The target is the toxin HigB-2 from Omnitrophica bacterium RIFCSPHIGHO2_02_FULL_51_18.

Target sequence: MQFIETTVFTKLICELLSEKEYWGLQTALAGNPKAGDLIPGGRGLRKIRWRSGKKGKGKSGGIRVIYYCFSTERLYMIYAYEKSKQGDLTKHQLKVLSAYVVKGVL

Starting nanobody, numbered sequentially: QVQLVESGGGLVQPGGSLRLSCAASRSISDMLSVGWYRQAPGKERESVASHLFGGITLYADSVKGRFTISRDNAKNTVYLQMNSLKPEDTAVYYCTTEEAGVRGASWGQGTQVTVSS

Folding the sequences together gives this model.
Amino acid sequence: MQFIETTVFTKLICELLSEKEYWGLQTALAGNPKAGDLIPGGRGLRKIRWRSGKKGKGKSGGIRVIYYCFSTERLYMIYAYEKSKQGDLTKHQLKVLSAYVVKGVL
Amino acid sequence: QVQLVESGGGLVQPGGSLRLSCAASRSISDMLSVGWYRQAPGKERESVASHLFGGITLYADSVKGRFTISRDNAKNTVYLQMNSLKPEDTAVYYCTTEEAGVRGASWGQGTQVTVSS
């Protein structure tokens, strides 16, 4: 299983999850690459929920991970955010993120 | 390709302040990241401050509380306010952006900041 990260994702995931928590997410996605829900209007982007135990994230420290399942062997890790700081991505935000994947730059 | 032009660097005494500006040739509002890197003599380039997609700001631990990144989307300009400057902050400072659908980051030519008594 290949996990290909955007620069933004790499910076965000280091802030949001411990190494062990991120390994757990990778393991879960390796077992089920399509575990995340398809985002309406996301051009194939998926959203998966994950729990963070990092200090300062609170007891409900849920995060959302946005990714693209290119194949059963290759996932593109696009973006991540805290549920407490942001609800759903806006239509404009989805367009920006999906263009990054659709144009094949990853 | 977006063009980036930095300004505001110079020589300053320890404890002083500088404000760097980075003018972009087109809109920065939809960039995946805008930010500042620096490279001191004999060292690798390091991230200083980033303003990420979704409004998130990140800072290197060595500059937290002293440096502030901001931007003015209407002017296509990114700023770095540097306060309480230390000799260790001496470096060339580069403005950088990343766009969805564009391979690699765009970089400015850099502006020298020298902190010396």
């Amino acid at each position: 299983m290949q996990f290909i990260e955007t620069t933004v994702f790499t910076k965000l995931i280091c802030e949001l999850l411990s190494e062990k928590e991120y390994w757990g997410l990778q393991t879960a996605l390796a077992g089920n690459p399509k575990a995340g829900d398809l985002i309406p209007g996301g051009r194939g982007l998926r959203k998966i929920r994950w729990r963070s135990g990092k200090k300062g994230k609170g007891k409900s420290g849920g995060i959302r991970v946005i990714y693209y399942c290119f194949s059963t062997e290759r996932l593109y890790m696009i973006y991540a955010y805290e549920k407490s700081k942001q609800g759903d991505l806006t239509k404009h935000q989805l367009k920006v993120l999906s263009a990054y994947v659709v144009k094949g730059v990853l | 390709q977006v063009q980036l032009v930095e300004s505001g660097g110079g020589l300053v005494q320890p404890g002083g302040s500088l404000r760097l500006s980075c003018a972009a040739s087109r809109s920065i509002s939809d960039m995946l990241s805008v930010g500042w890197y620096r490279q001191a003599p004999g060292k690798e380039r390091e991230s200083v401050a980033s303003h990420l997609f979704g409004g998130i700001t990140l800072y290197a631990d060595s500059v937290k509380g002293r440096f502030t990144i901001s931007r003015d989307n209407a002017k296509n300009t990114v700023y770095l306010q540097m306060n309480s400057l230390k000799p260790e902050d001496t470096a060339v400072y580069y403005c950088t952006t990343e766009e969805a659908g564009v391979r690699g980051a765009s970089w400015g030519q850099g502006t020298q900041v020298t902190v010396s008594s």

Every structure and binding outcome here comes from prediction, not measurement.

## Mutant 1: L32A

Binder L32, in CDR1, rests against target V8 and Y100. Shortening it to alanine is predicted to strengthen binding greatly. A32 only grazes those residues, and binder E98 loses a hydrogen bond to target T7. The contacts do not explain the gain, though leucine may crowd this spot. L32A enters the working design.

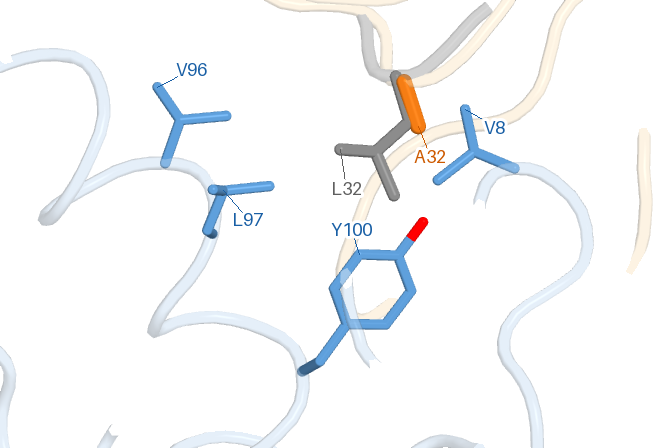
L32A near target V8, V96, L97 and Y100, with the old side chain gray, the new one orange and target residues blue. Throughout, dashed lines are the polar contacts of just the one model drawn; a bond that most other predictions lack is treated as absent in the text.

## Mutant 2: S33W

Binder S33, also in CDR1, lightly brushes target K11. With tryptophan here, the modelled interaction gets much weaker. W33 meets target T7 and K11, and new polar contacts form elsewhere, but binder L52 leaves K11 and binder F53 loses its backbone hydrogen bond to target Y79. The large ring probably displaces CDR2, so serine stays.

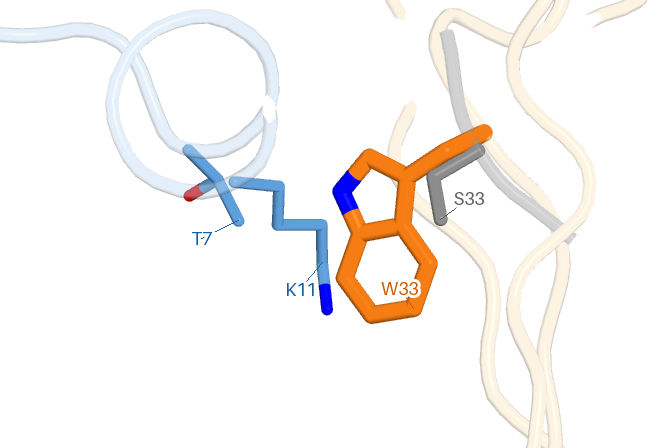
S33W beside target T7 and K11.

## Mutant 3: L52F and R103Y

Binder L52, in CDR2, nestles against target V8, K11 and L12, while R103, in CDR3, skims target V105 and L106. The double mutant is predicted to bind far worse. It cannot be placed reliably on the target, and neither mutation can be singled out. Both are dropped.

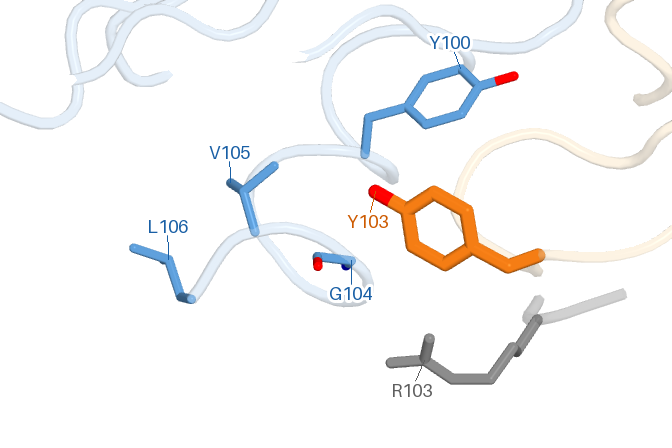
R103Y near target Y100, G104, V105 and L106.

## Mutant 4: D30N

Binder D30, in CDR1, hydrogen-bonds to target H92 and lies against H92 and V96. Asparagine is predicted to weaken binding. It keeps the hydrogen bond but sits less snugly against H92. Since the two side chains are similar in shape, the negative charge probably matters beside this lysine-bearing helix. D30 is retained.

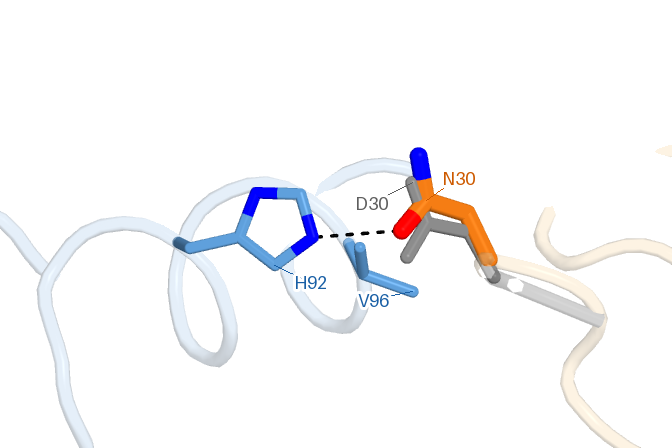
D30N with target H92 and V96.

## Mutant 5: R103M

Binder R103, with its faint contact to the target's C-terminus, now changes alone. Methionine is predicted to be strongly deleterious. It settles against target T6 and Y100, while binder D30 loses touch with target V96. These contacts offer no clear explanation, and arginine stays.

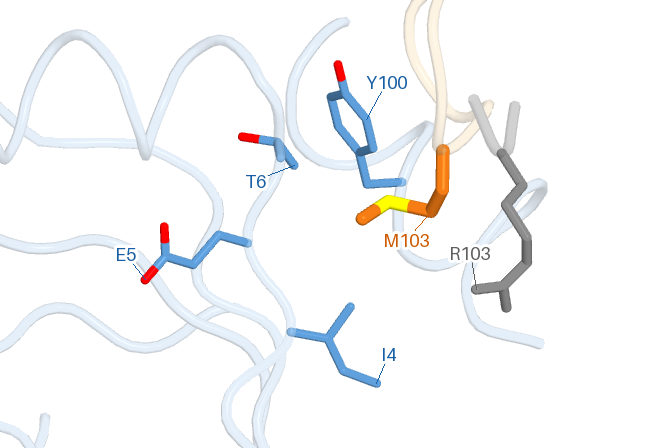
R103M near target I4, E5, T6 and Y100, with the old binder overlaid on the new pose.

## Mutant 6: F53L and I56T

In CDR2, binder F53 sits among target Y79, Q93, V96 and L97, with a backbone hydrogen bond to Y79, and I56 touches target L12. Together the mutations are predicted to be beneficial. L53 preserves the ring's contacts, T56 adds a hydrogen bond to target K85, and the backbone of binder S29 gains one to target H92. The credit cannot be divided, and both join the working design.

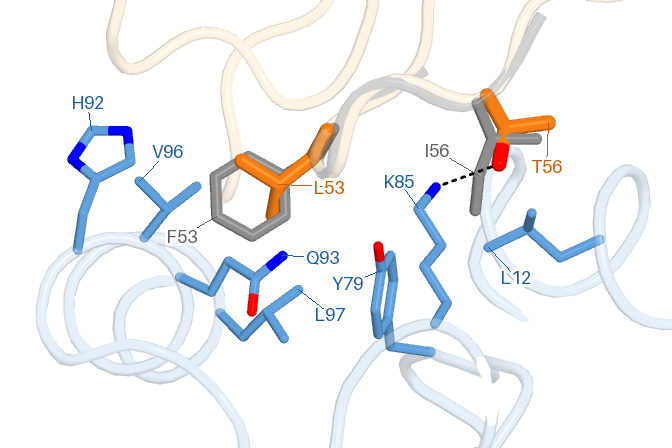
F53L and I56T among target L12, Y79, K85, H92, Q93, V96 and L97.

## Mutant 7: T56V

Binder T56 contacts target L12 and hydrogen-bonds to K85. Valine, which replaces the hydroxyl with a methyl group, is predicted to be neutral. The L12 contact survives and the hydrogen bond goes, suggesting that this bond contributes little. The working design keeps threonine.

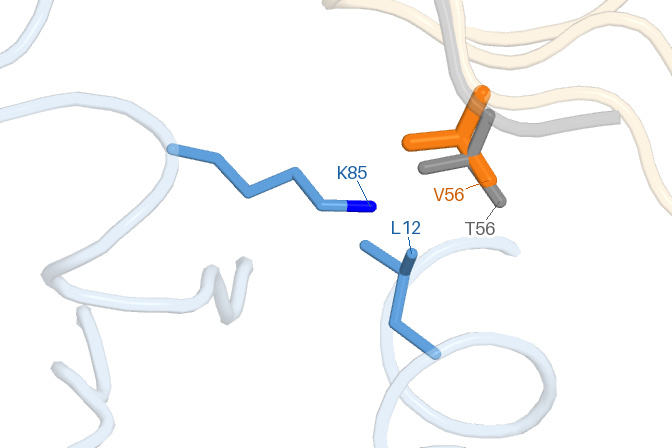
T56V with target L12 and K85.

## Mutant 8: G101E

Binder G101, in CDR3, passes close to target A99, Y100 and K103. Glutamate is predicted to be harmful. It lies along K103 without forming a salt bridge, and neighboring binder A100 shifts from target V96 toward A99. The loop may need glycine's small size or flexibility, and G101 remains.

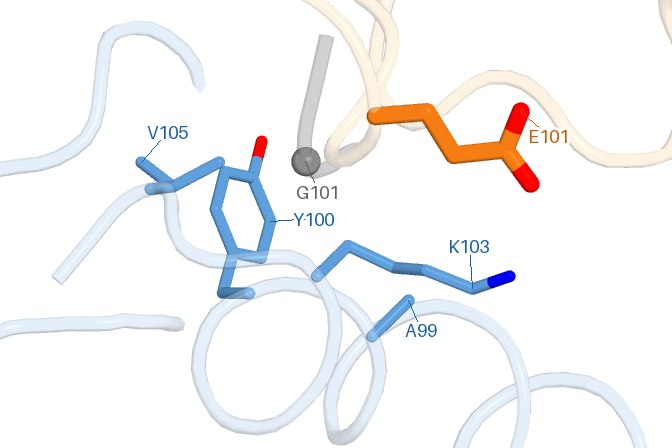
G101E near target A99, Y100, K103 and V105.

## Mutant 9: G101Y

Tyrosine now replaces the same binder glycine, at the fringe of target A99, Y100 and K103. The modelled interaction becomes far weaker, and no dependable arrangement of the complex emerges. Two chemically different replacements thus suggest little tolerance for a large side chain here. Glycine stays.

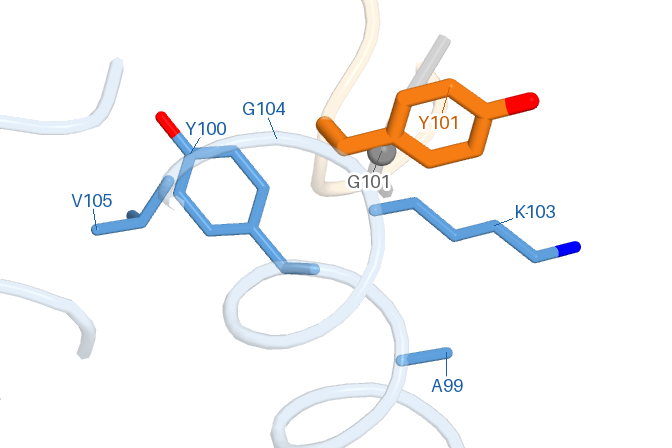
G101Y near target A99, Y100, K103, G104 and V105.

## Mutant 10: L53S

Binder L53 occupies the patch formed by target Y79, Q93, V96 and L97. Serine is predicted to weaken binding severely, leaving the binder's placement uncertain. A small polar side chain presumably cannot cover this largely hydrophobic surface. The mutation is discarded.

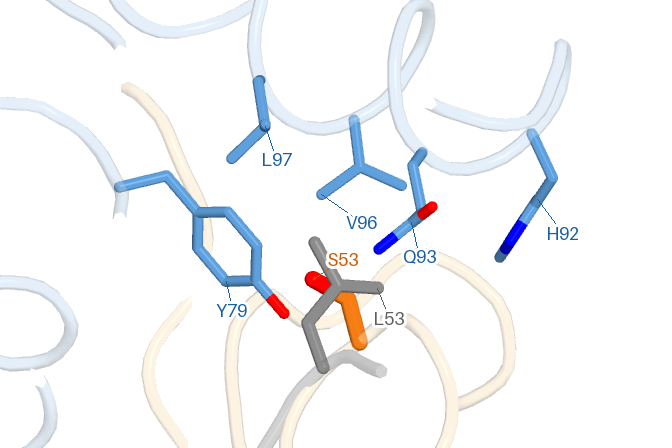
L53S with target Y79, H92, Q93, V96 and L97.

## Mutant 11: L53W

In the same patch, binder L53 becomes tryptophan. This mutant is predicted to bind much worse. W53 reaches the same four target residues and keeps the backbone bond to Y79, but binder S29 loses its bond to target H92. The site accommodates leucine and phenylalanine, so the larger ring may push the neighboring loop away. Leucine is kept.

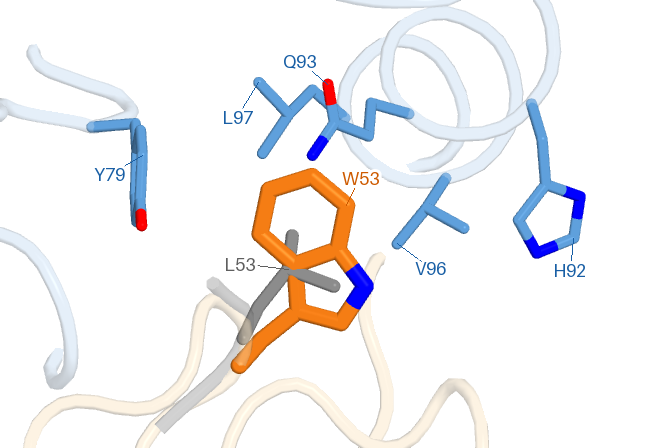
L53W with target Y79, H92, Q93, V96 and L97.

## Mutant 12: A105L

Binder A105, in CDR3, has no consistent contact with the target. Leucine is predicted to be helpful. It reaches target T7, while binder A32 closes against target V8 and Y100 and binder D30 gains a salt bridge to target K95. Although binder A100 leaves target V96, the longer side chain seems to fill an empty edge and improve the overall seating. A105L is carried forward.

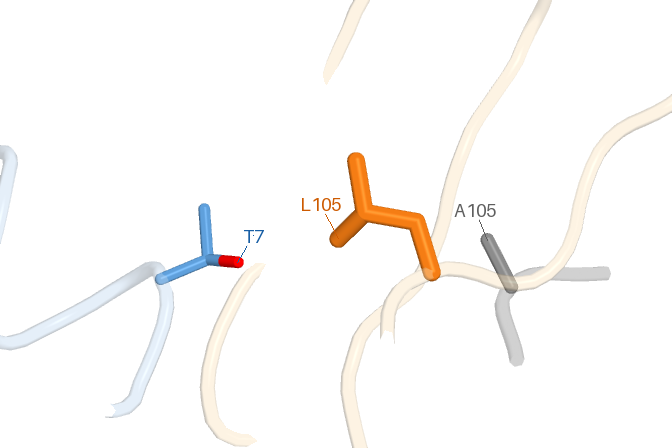
A105L beside target T7.

## Mutant 13: G54E and L58F

In CDR2, binder G54 just brushes target Y79 and Q93, and L58 lies across target K11 and E15. The pair is predicted to be very harmful. E54 hydrogen-bonds to target T90 and F58 additionally reaches target L12, but target K11 loses its contact with binder L52 and its hydrogen bond to framework Y37. Disturbance around K11 may be responsible, though this mutant cannot separate the two mutations. Neither is kept.

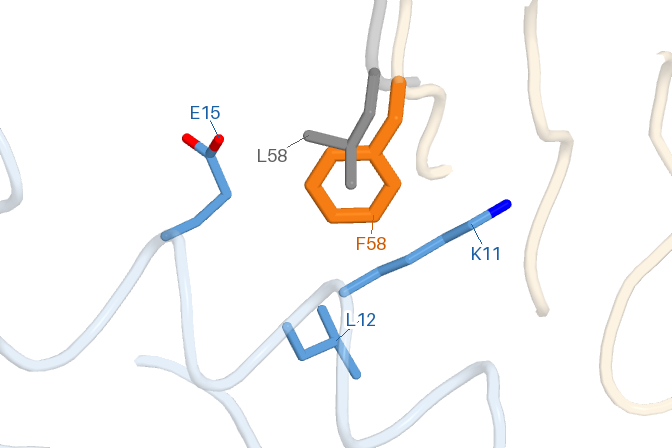
L58F with target K11, L12 and E15.

## Mutant 14: A100F

Binder A100, in CDR3, rests on target A99 and Y100. With phenylalanine, the modelled interaction gets markedly weaker. The ring touches target T6, V8, V96, L97 and Y100, but the binder shifts, breaking the D30 salt bridge and pulling A32 off the target. The ring probably wedges into space that CDR1 needs. Alanine stays.

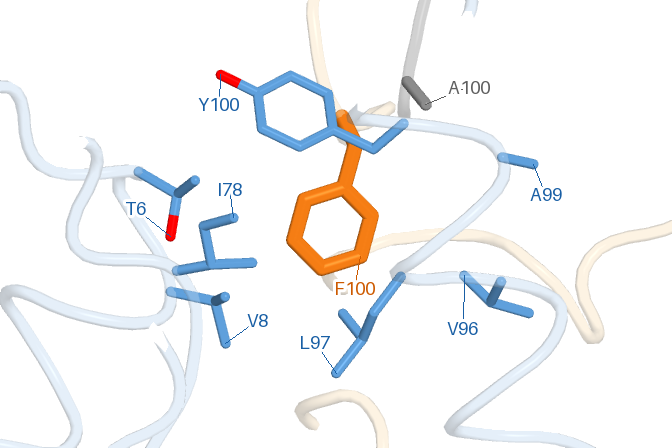
A100F among target T6, V8, I78, V96, L97, A99 and Y100.

## Mutant 15: S29N

Binder S29, in CDR1, hydrogen-bonds to target H92 through its backbone. Asparagine is predicted to be harmless, with no real gain. Binder D30 slips from target V96, but the H92 bond persists, as expected for a main-chain contact. The working design retains serine.

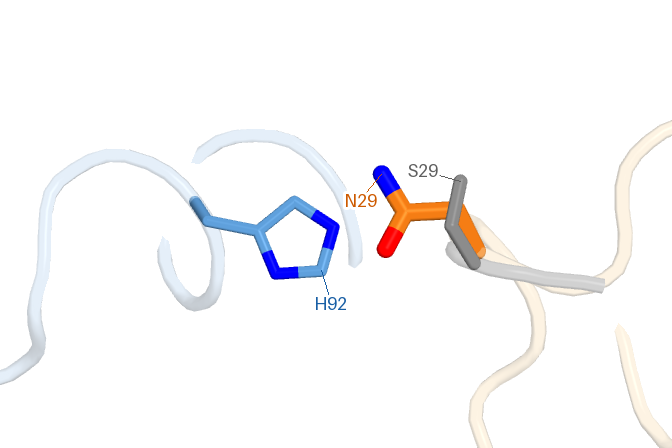
S29N beside target H92.

## Mutant 16: L58F

Binder L58, against target K11 and E15, now becomes phenylalanine on its own. The mutation is predicted to weaken binding substantially. F58 again reaches target L12, but binder D30 loses target K95 and V96, and binder A32 loses target V8. The ring may tilt the binder away from its CDR1 contacts. L58F therefore needs no help from G54E to produce a large predicted loss, and it is dropped.

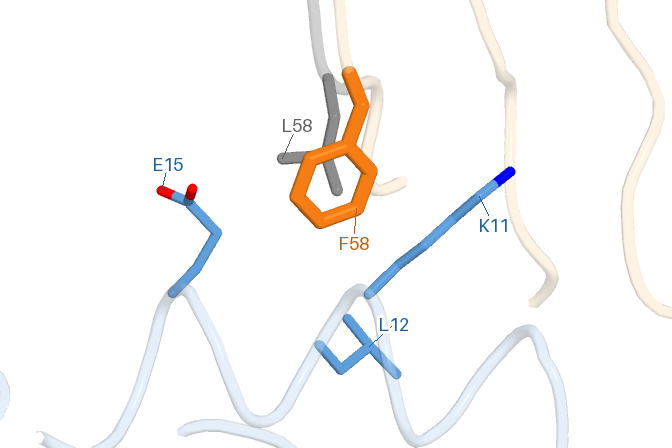
L58F alone, with target K11, L12 and E15.

## What the target wants

The best design is mutant 12, which carries L32A, F53L, I56T and A105L and is predicted to bind far better than the starting nanobody.

Final sequence: QVQLVESGGGLVQPGGSLRLSCAASRSISDMASVGWYRQAPGKERESVASHLLGGTTLYADSVKGRFTISRDNAKNTVYLQMNSLKPEDTAVYYCTTEEAGVRGLSWGQGTQVTVSS

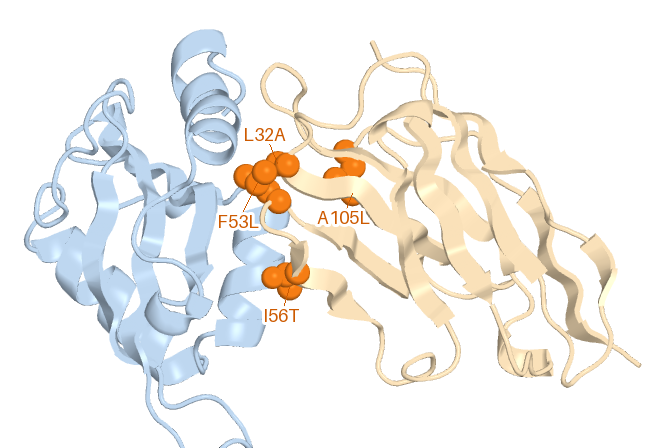
The final complex, with the target pale blue, the binder pale orange and side chains that differ from the start as orange spheres.

The predictions favor moderately sized hydrophobic side chains against two helical surfaces. Binder L53 covers target Y79, Q93, V96 and L97, where serine appears too small and polar and tryptophan too large. Binder L52 and L58 line the helix bearing target V8, K11, L12 and E15, and L105 adds contact at T7. Position 56 accepts threonine or valine beside target L12.

Polar contacts surround this core. An acid is favored at binder position 30, next to target H92 and K95. Binder Y37, S47 and S50 hydrogen-bond to target K11, and binder E98 to the backbone of target T7 and V8, although these binder positions are not varied. Arginine is preferred to methionine at binder position 103, for unclear reasons.

Elsewhere the predictions favor small binder residues: alanine at 32 and 100, serine at 33 and glycine at 101. They chiefly disfavor added aromatic bulk, as at binder positions 33, 53, 58, 100 and 101. A large ring can touch more of the target while displacing contacts that appear to matter more.